A phenylalanine sat on a strand near the end of the target chain, just past a helix and a short loop, its large nonpolar ring flanked in sequence by a glutamate and an alanine. It belonged to a putative quinol monooxygenase from Sessilibacter corallicola, and the binder set against that protein was a 120-residue nanobody.

The target sequence: MSFVVISHVKYPAELAEKIQQAGQDLVPVIRAQPGIISFNFHKGNDENCTMMYWECESDQAYAACFQAPEWLSIMEANKALFASEGVEFAQSTYTKLA

The starting nanobody: QVQLQESGGGLVQPGGSLRLSCAASGSISGYDRVGWYRQAPGKQREQVATILLWNLIAYADSVKGRFTISRDNAKNTVYLQMNSLKPEDTAVYYCNAIRSTPSGWRDTSWGQGTQVTVSS

Co-folded model of the target and the binder:
Amino acid sequence: MSFVVISHVKYPAELAEKIQQAGQDLVPVIRAQPGIISFNFHKGNDENCTMMYWECESDQAYAACFQAPEWLSIMEANKALFASEGVEFAQSTYTKLA
Amino acid sequence: QVQLQESGGGLVQPGGSLRLSCAASGSISGYDRVGWYRQAPGKQREQVATILLWNLIAYADSVKGRFTISRDNAKNTVYLQMNSLKPEDTAVYYCNAIRSTPSGWRDTSWGQGTQVTVSS
Repeated sequence: MSFVVISHVKYPAELAEKIQQAGQDLVPVIRAQPGIISFNFHKGNDENCTMMYWECESDQAYAACFQAPEWLSIMEANKALFASEGVEFAQSTYTKLA
Repeated sequence: QVQLQESGGGLVQPGGSLRLSCAASGSISGYDRVGWYRQAPGKQREQVATILLWNLIAYADSVKGRFTISRDNAKNTVYLQMNSLKPEDTAVYYCNAIRSTPSGWRDTSWGQGTQVTVSS
């Protein structure tokens, strides 16, 4: 069964464009990683957030993405942005049942 | 709630090295913060090194360049490599893991701590 992650980045309105662009830059990097079945990147309609849907072959495949050189390069370039006041992260994990 | 167990503390001379390990009872790959805090006698607990969601790493200024945090998800273990140790690094070191959900639920786990003593 697939390992699913729903993650959020919440942000102040003034950082929306930059946070959304950073996420857009990561889409092809994530989709190219071994064991990533699908990845979908969403803008929240009701609050300032992005939502990421990950479907992975395993939790190890999910975790391995964050050690990939291209991932690390983009995250390093954006770490001041993600460390900004008001930027928050959350996630939940799921087993795909259907 | 994941349970955390630290190991690797001890007595070391100034300039020496130690490697702390934190073994988790289950998967920590989904946690948005895992890391190390320390508390010296008479002081408040302070952040030492933390792996945030998606491998974003933060260090306290006092340990940058000397300490390295890492994790092995296959072993559910977080490590702290401590080099060039100084007497001011003497403290109890605590492993910490935090999971936050999009719904706002938060789960925090702490280990019991491991003593690090740096003295000649």

Residues were numbered sequentially along each chain, with no antibody scheme, which made that phenylalanine target Phe89. Structures and outcomes alike were computed, so a prediction rather than an assay settled each comparison. A script made each candidate by swapping residues in the working design, the best nanobody so far. At the outset this was the starting sequence, which could not be placed on the target with confidence.

The first candidate changed Leu53 to Arg and Leu56 to Pro in CDR2, and Arg99 to Lys in CDR3. If tested, it would be expected to come out behind the working design. Neither sequence had a reliable placement, so contacts could not explain the difference.

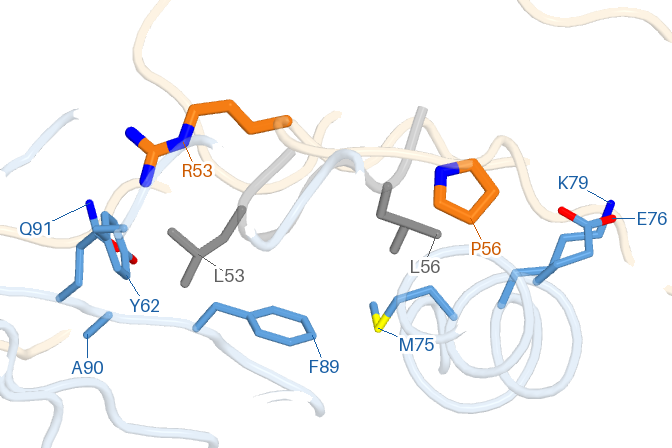
Binder Leu53 to Arg and Leu56 to Pro, with old side chains gray, new ones orange, and target residues including Tyr62, Met75 and Phe89 blue. The close-ups each come from a single predicted structure, whose polar contacts are dashed; the text counts only contacts that most of the models share.

For Tyr31 to Met in CDR1 with Asn55 to Phe in CDR2, the prediction amounted to a setback. Both swaps removed polar groups, but the binding geometry remained unresolved and offered no reason for the decline.

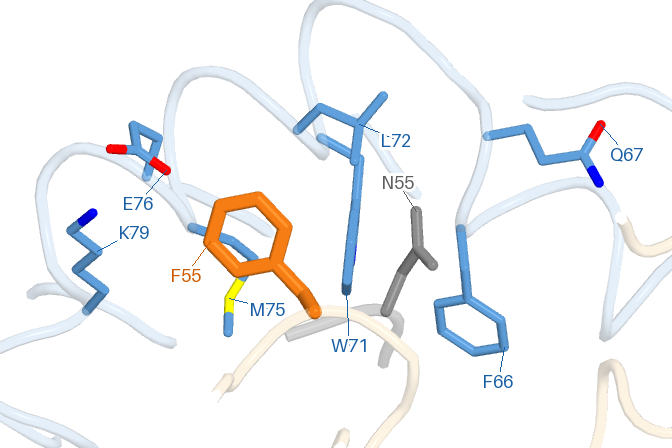
Binder Asn55 to Phe, shown with target Phe66, Trp71 and Met75.

With Trp54 to Tyr in CDR2 and Ser100 to Arg in CDR3 in place, the target was predicted to be engaged less well than by the working design. Again there was no dependable complex to interpret, and the starting sequence stayed.

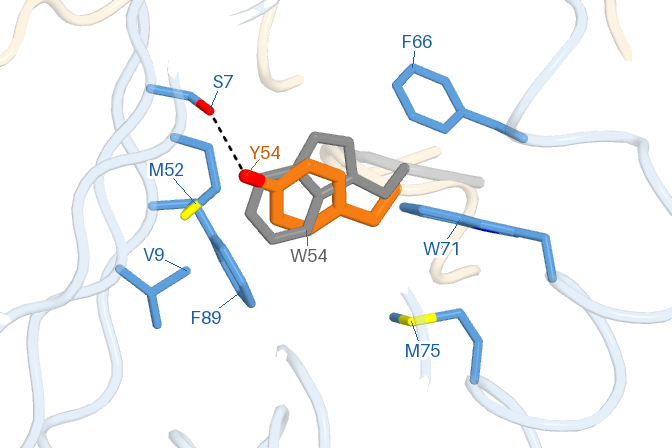
Binder Trp54 to Tyr, shown with target Met52, Phe66, Trp71 and Phe89.

With Gly30 to Ala in CDR1 and Leu53 to Phe in CDR2, the nanobody was expected to bind more avidly. A defined complex appeared, in which binder Phe53 lay against target Phe82 on the helix and target Phe89 on the strand. An aromatic ring offers a broader, flatter face than leucine and plausibly spanned the two better. Binder Ala30 made no lasting contact, though it might have stiffened its loop, so the credit could not be divided. Both swaps entered the working design.

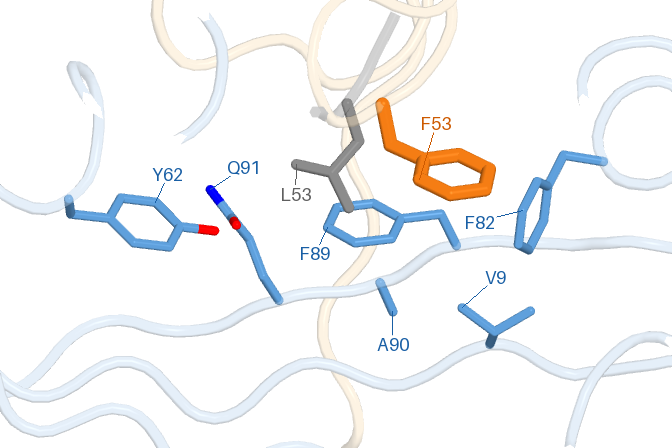
Binder Leu53 to Phe, shown with target Tyr62, Phe82 and Phe89.

Modelling of Leu52 to Val in CDR2 with Ser100 to Gly returned severely impaired binding. Binder Leu52 had rested on target Ala83, while binder Ser100 had touched target Ala90 and formed a backbone-to-backbone hydrogen bond with target Gln91. The candidate no longer settled into a clear position. Valine's shorter reach or glycine's flexibility could have been responsible, and neither swap was kept.

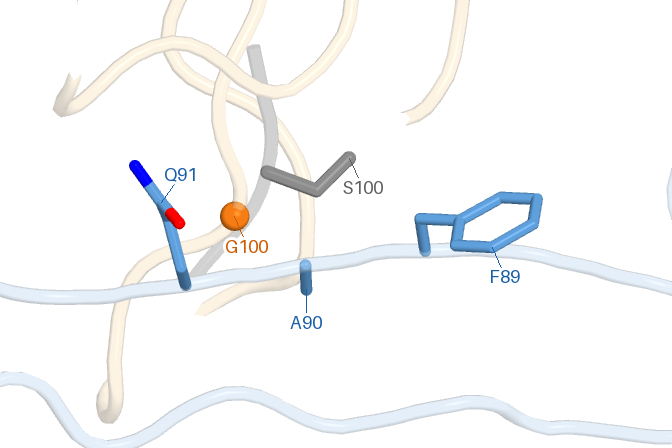
Binder Ser100 to Gly, shown with target Phe89, Ala90 and Gln91.

The form carrying Phe53 to Tyr and, in CDR3, Pro102 to Gln was computed to grip the target far less tightly. Binder Phe53 had met target Phe82 and Phe89, and binder Pro102 had covered target His8, Ala90, Gln91 and Ser92. After the swaps, no trustworthy placement remained. A hydroxyl among nonpolar rings may have been costly, as may the loss of proline's rigidity. The pair was discarded.

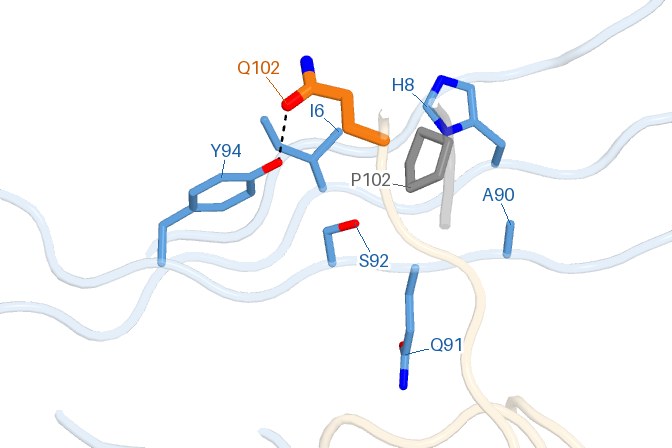
Binder Pro102 to Gln, shown with target His8, Ala90, Gln91 and Ser92.

Put to a test, Phe53 to Leu with Ser100 to Gly would be predicted to trail the working design. This candidate gave up the ring that met target Phe82 and Phe89, and probably loosened the backbone bonded to target Gln91. Its position on the target became uncertain. Binder Ala30 was still present, so it did not suffice to secure the complex in this setting.

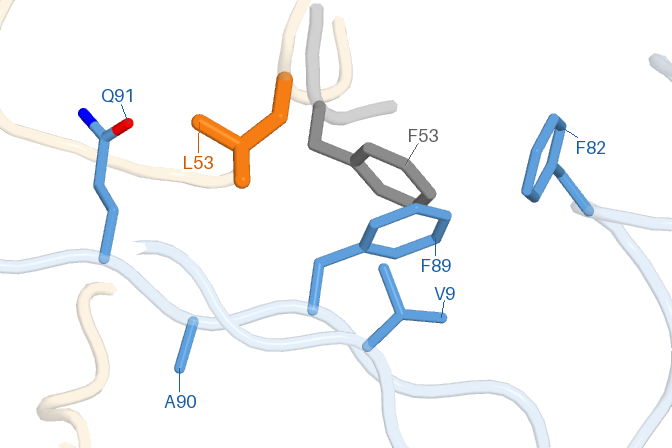
Binder Phe53 to Leu, shown with target Phe82 and Phe89.

The computed verdict on Ser100 to Met with Thr101 to Ser, both in CDR3, was a step backward. Binder Thr101 had only grazed target Ala90, Gln91 and Ser92, beside the backbone bond made by binder Ser100. The candidate lacked a credible bound structure, leaving it unclear which swap had done the harm, and the working design stood.

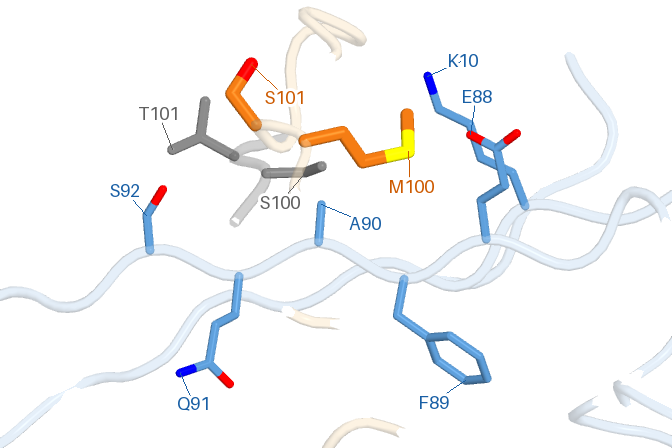
Binder Ser100 to Met and Thr101 to Ser, shown with target Lys10 and Glu88 through Ser92.

With Trp54 to Tyr in place on its own, the modelled target was engaged better than by the working design. The binder's tryptophan had sat among target Met52, Trp54, Phe66, Trp71 and Phe89, hydrogen bonding to target Tyr62. Tyrosine also bonded to target Tyr62 and retained the contacts with target Phe66, Trp71 and Phe89.

Other contacts changed around it. Binder Arg33 gained a hydrogen bond to the backbone of target Ala83, binder Leu52 reached target Phe82, and binder Phe53 reached target Met75. Meanwhile binder Leu56 left target Lys79, and binder Ser100 lost its bond to target Gln91. The smaller ring apparently let its neighbours sit closer while preserving a polar group. The swap was carried forward. It had earlier been part of a losing pair, in a nanobody without Ala30 and Phe53, a reminder that a combination does not pass judgment on each member.

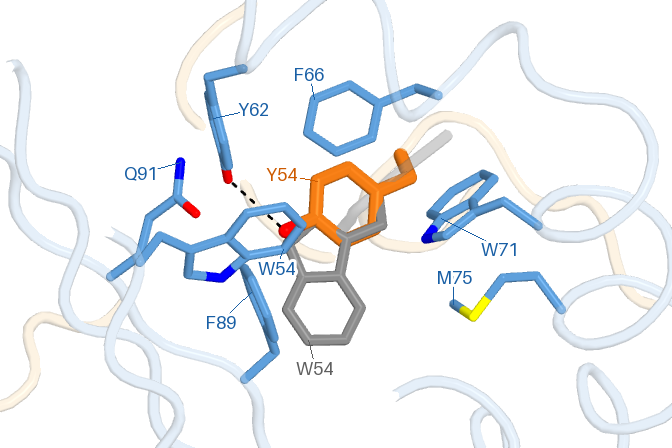
Binder Trp54 to Tyr, shown with target Tyr62, Phe66, Trp71 and Phe89.

With Leu56 to Phe and Ser100 to Thr, the nanobody was expected to bind much less avidly. Binder Leu56 had leaned on target Met75, and binder Ser100 now only brushed the target strand from Glu88 to Gln91. The candidate could not be positioned reliably. A rigid ring might have crowded the helix, or a branched threonine might have distorted CDR3, and both were dropped.

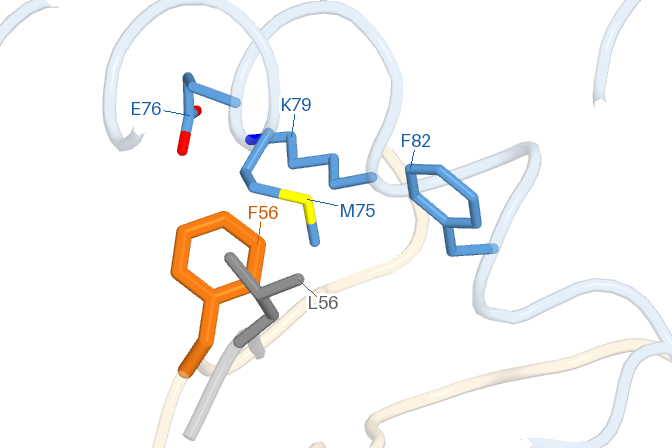
Binder Leu56 to Phe, shown with target Met75, Glu76, Lys79 and Phe82.

For Phe53 to Leu with Pro102 to His, the model reported greatly weakened binding. Binder Phe53 had by now joined target Met75, Phe82 and Phe89, while binder Pro102 lay over target His8, Ala90 and Gln91. No well-defined complex survived. The result fitted a need for phenylalanine at binder position 53, although the histidine could have contributed.

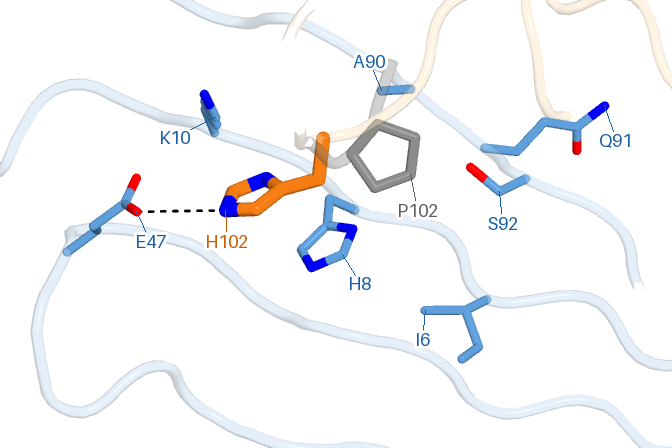
Binder Pro102 to His, shown with target Ile6, His8, Ala90 and Gln91.

The version bearing Phe53 to Pro, Tyr54 to Arg and Pro102 to Ile had a far looser predicted grip. Binder Pro53 touched target Phe89 but no longer target Met75 or Phe82. Binder Arg54 still bonded to target Tyr62 and met target Phe66 and Trp71, but lost target Phe89. Binder Ile102 kept proline's partners and added target Ile6. The visible losses therefore pointed to the removal of the CDR2 aromatic rings, perhaps aggravated by a charge in nonpolar surroundings. None of these swaps was retained.

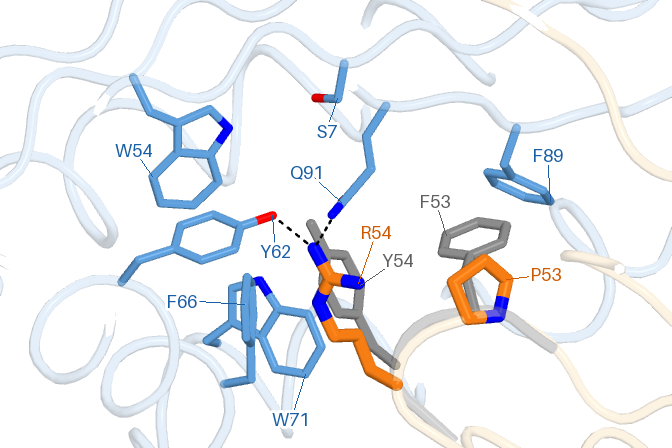
Binder Phe53 to Pro and Tyr54 to Arg, shown with target Tyr62, Phe66, Trp71 and Phe89.

If Ser100 to Arg with Pro102 to Asn were tested, the candidate would be expected to finish ahead of the working design. Where serine had hardly reached the strand, binder Arg100 formed a salt bridge with target Glu88 and lay along target Lys10, Glu88 and Ala90, despite the lysine's like charge. Binder Asn102 preserved proline's packing against target His8, Ala90 and Gln91, and added hydrogen bonds to target His8, Ser92 and the backbone of target Ile6. This more polar end of the site seemed to reward complementary charge and hydrogen bonding. Neither swap was isolated, and both joined the working design.

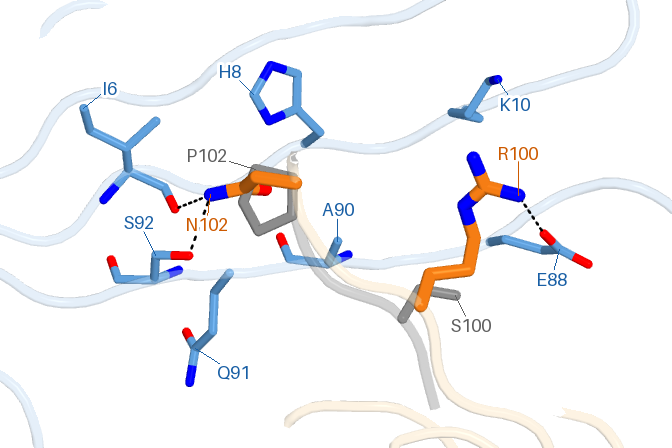
Binder Ser100 to Arg and Pro102 to Asn, shown with target Ile6, His8, Lys10, Glu88 and Ser92.

Ala30 to Gly with Arg33 to Lys, both in CDR1, added up to a predicted setback. Neither residue at binder position 30 made steady contact. Binder Lys33 reproduced arginine's hydrogen bonds to the backbone of target Phe82, Ala83, Ser84 and Val87, and also touched target Phe89, but the nanobody shifted. Its framework residues Tyr37 and Arg45 picked up target Glu85, while binder Phe53 lost target Phe82 and binder Tyr54 lost both target Phe89 and its bond to target Tyr62. The new contacts apparently did not repay the losses in the aromatic patch, and the candidate was set aside.

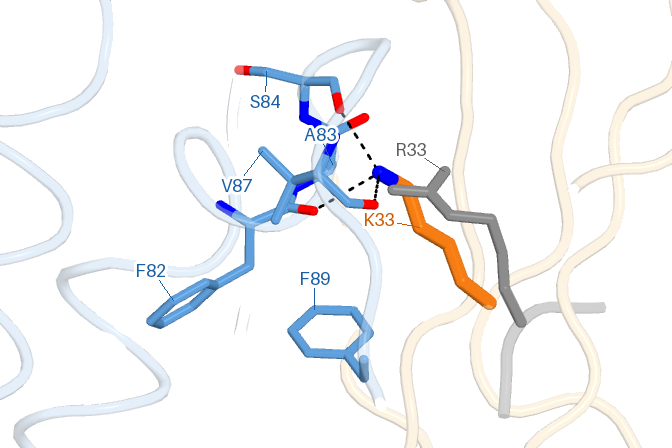
Binder Arg33 to Lys, shown with target Phe82, Ala83, Ser84 and Val87.

With Asp32 to Asn and Arg33 to Lys in CDR1 and Ala58 to Tyr in CDR2, the target was predicted to be engaged far better than by the working design. Binder Asp32 had simply rested against target Phe89, whereas Asn32 also hydrogen bonded to its backbone. An amide can donate such a bond and is cheaper to bury than a carboxylate. Binder Ala58 had scarcely reached target Lys79 and Ala83, whereas Tyr58 lay on target Ala80 and Ala83, whose small side chains presumably left room for a ring.

Binder Lys33 bonded to the backbone of target Ala83, Ser84 and Val87, though not target Phe82. Packing against target Glu88 passed from binder Arg100 to binder Ile98, and the salt bridge persisted. Because Lys33 had also appeared in the preceding setback, the other two swaps were the likelier contributors, but nothing isolated them. All three were carried forward.

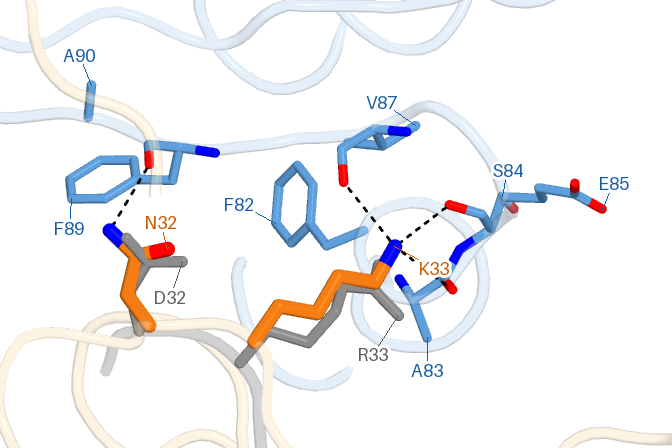
Binder Asp32 to Asn and Arg33 to Lys, shown with target Ala83, Ser84, Val87 and Phe89.

With Ile98 to Pro alone in CDR3, the nanobody was expected to bind far less avidly. Proline did not maintain isoleucine's contact with target Glu88, and the binder moved. Its Phe53 lost target Phe82 and its Tyr54 lost target Trp71 and Phe89, while the gains included a salt bridge from binder Arg45 to target Glu85. Proline restricts the backbone and lacks an amide hydrogen, so it may have reshaped CDR3 enough to unseat the CDR2 rings. Isoleucine stayed.

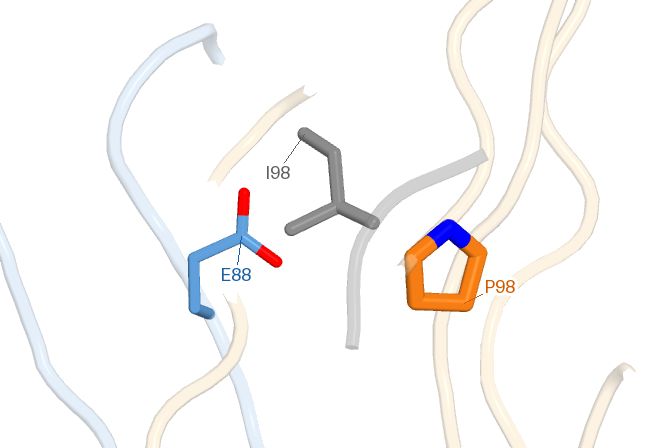
Binder Ile98 to Pro, shown with target Glu88.

The calculation for Asn32 to Arg, Tyr58 to His and Arg100 to Gln gave sharply impaired binding. Binder Arg32 still touched target Phe89 but lacked the backbone bond. Binder His58 met target Lys79, Ala80 and Ala83, and binder Gln100 traded the salt bridge with target Glu88 for a bond to the backbone of target Gln91. As the complex shifted, binder Gln47 lost a bond to the backbone of target Ala83, and binder Tyr54 and Asn102 lost packing against target Tyr62 and His8, respectively. The missing polar pairings were plausible causes, though no single swap could be blamed, and the candidate was rejected.

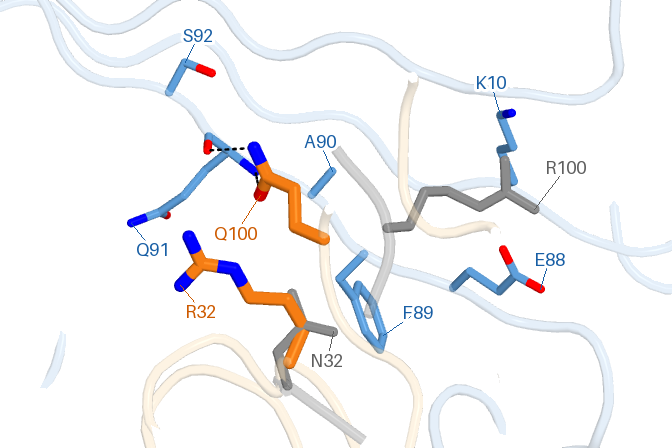
Binder Asn32 to Arg and Arg100 to Gln, shown with target Lys10, Glu88, Phe89 and Gln91.

The best design overall combined Gly30 to Ala, Asp32 to Asn, Arg33 to Lys, Leu53 to Phe, Trp54 to Tyr, Ala58 to Tyr, Ser100 to Arg and Pro102 to Asn. It was predicted to bind far better than the starting nanobody, through a confidently modelled interface.

Its sequence: QVQLQESGGGLVQPGGSLRLSCAASGSISAYNKVGWYRQAPGKQREQVATILFYNLIYYADSVKGRFTISRDNAKNTVYLQMNSLKPEDTAVYYCNAIRRTNSGWRDTSWGQGTQVTVSS

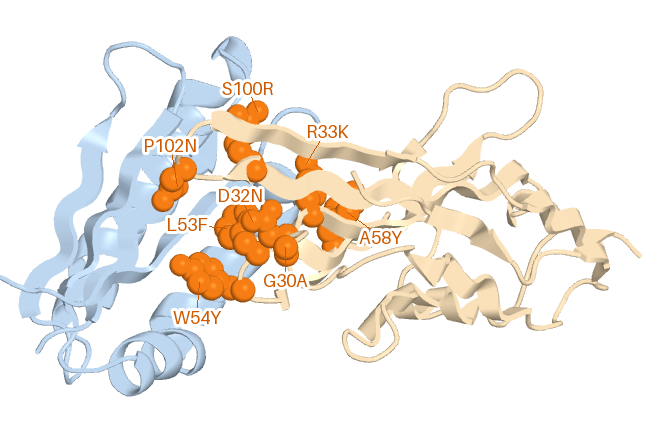
The whole final complex, with the target pale blue, the binder pale orange, and side chains that differ from the start as orange spheres.

Against this target, the predictions favored an aromatic centre built around target Phe89. Phenylalanine at binder position 53 linked that ring with target Met75 and Phe82, and tyrosine at 54, preferred over tryptophan, fitted among target Phe66, Trp71 and Phe89 while bonding to target Tyr62. Binder Leu52, Leu56 and Tyr58 extended the packing along the helical surface.

Around that centre, the favored design offered hydrogen bonds to the target backbone from binder Asn32, Lys33 and Gln47. It met target Glu88 with the positive charges of binder Arg100 and Arg106 and the nonpolar side chain of binder Ile98, and placed a small amide, binder Asn102, by target His8 and Ser92.

The predictions argued most directly against proline at binder position 98. Every candidate that replaced binder Phe53 also fell behind, as did those with glycine at 100, a smaller residue at 52 or a bulkier one at 56, although each of these came with other swaps. Shifts that bought framework contacts with target Glu85 at the expense of the aromatic centre were likewise disfavored.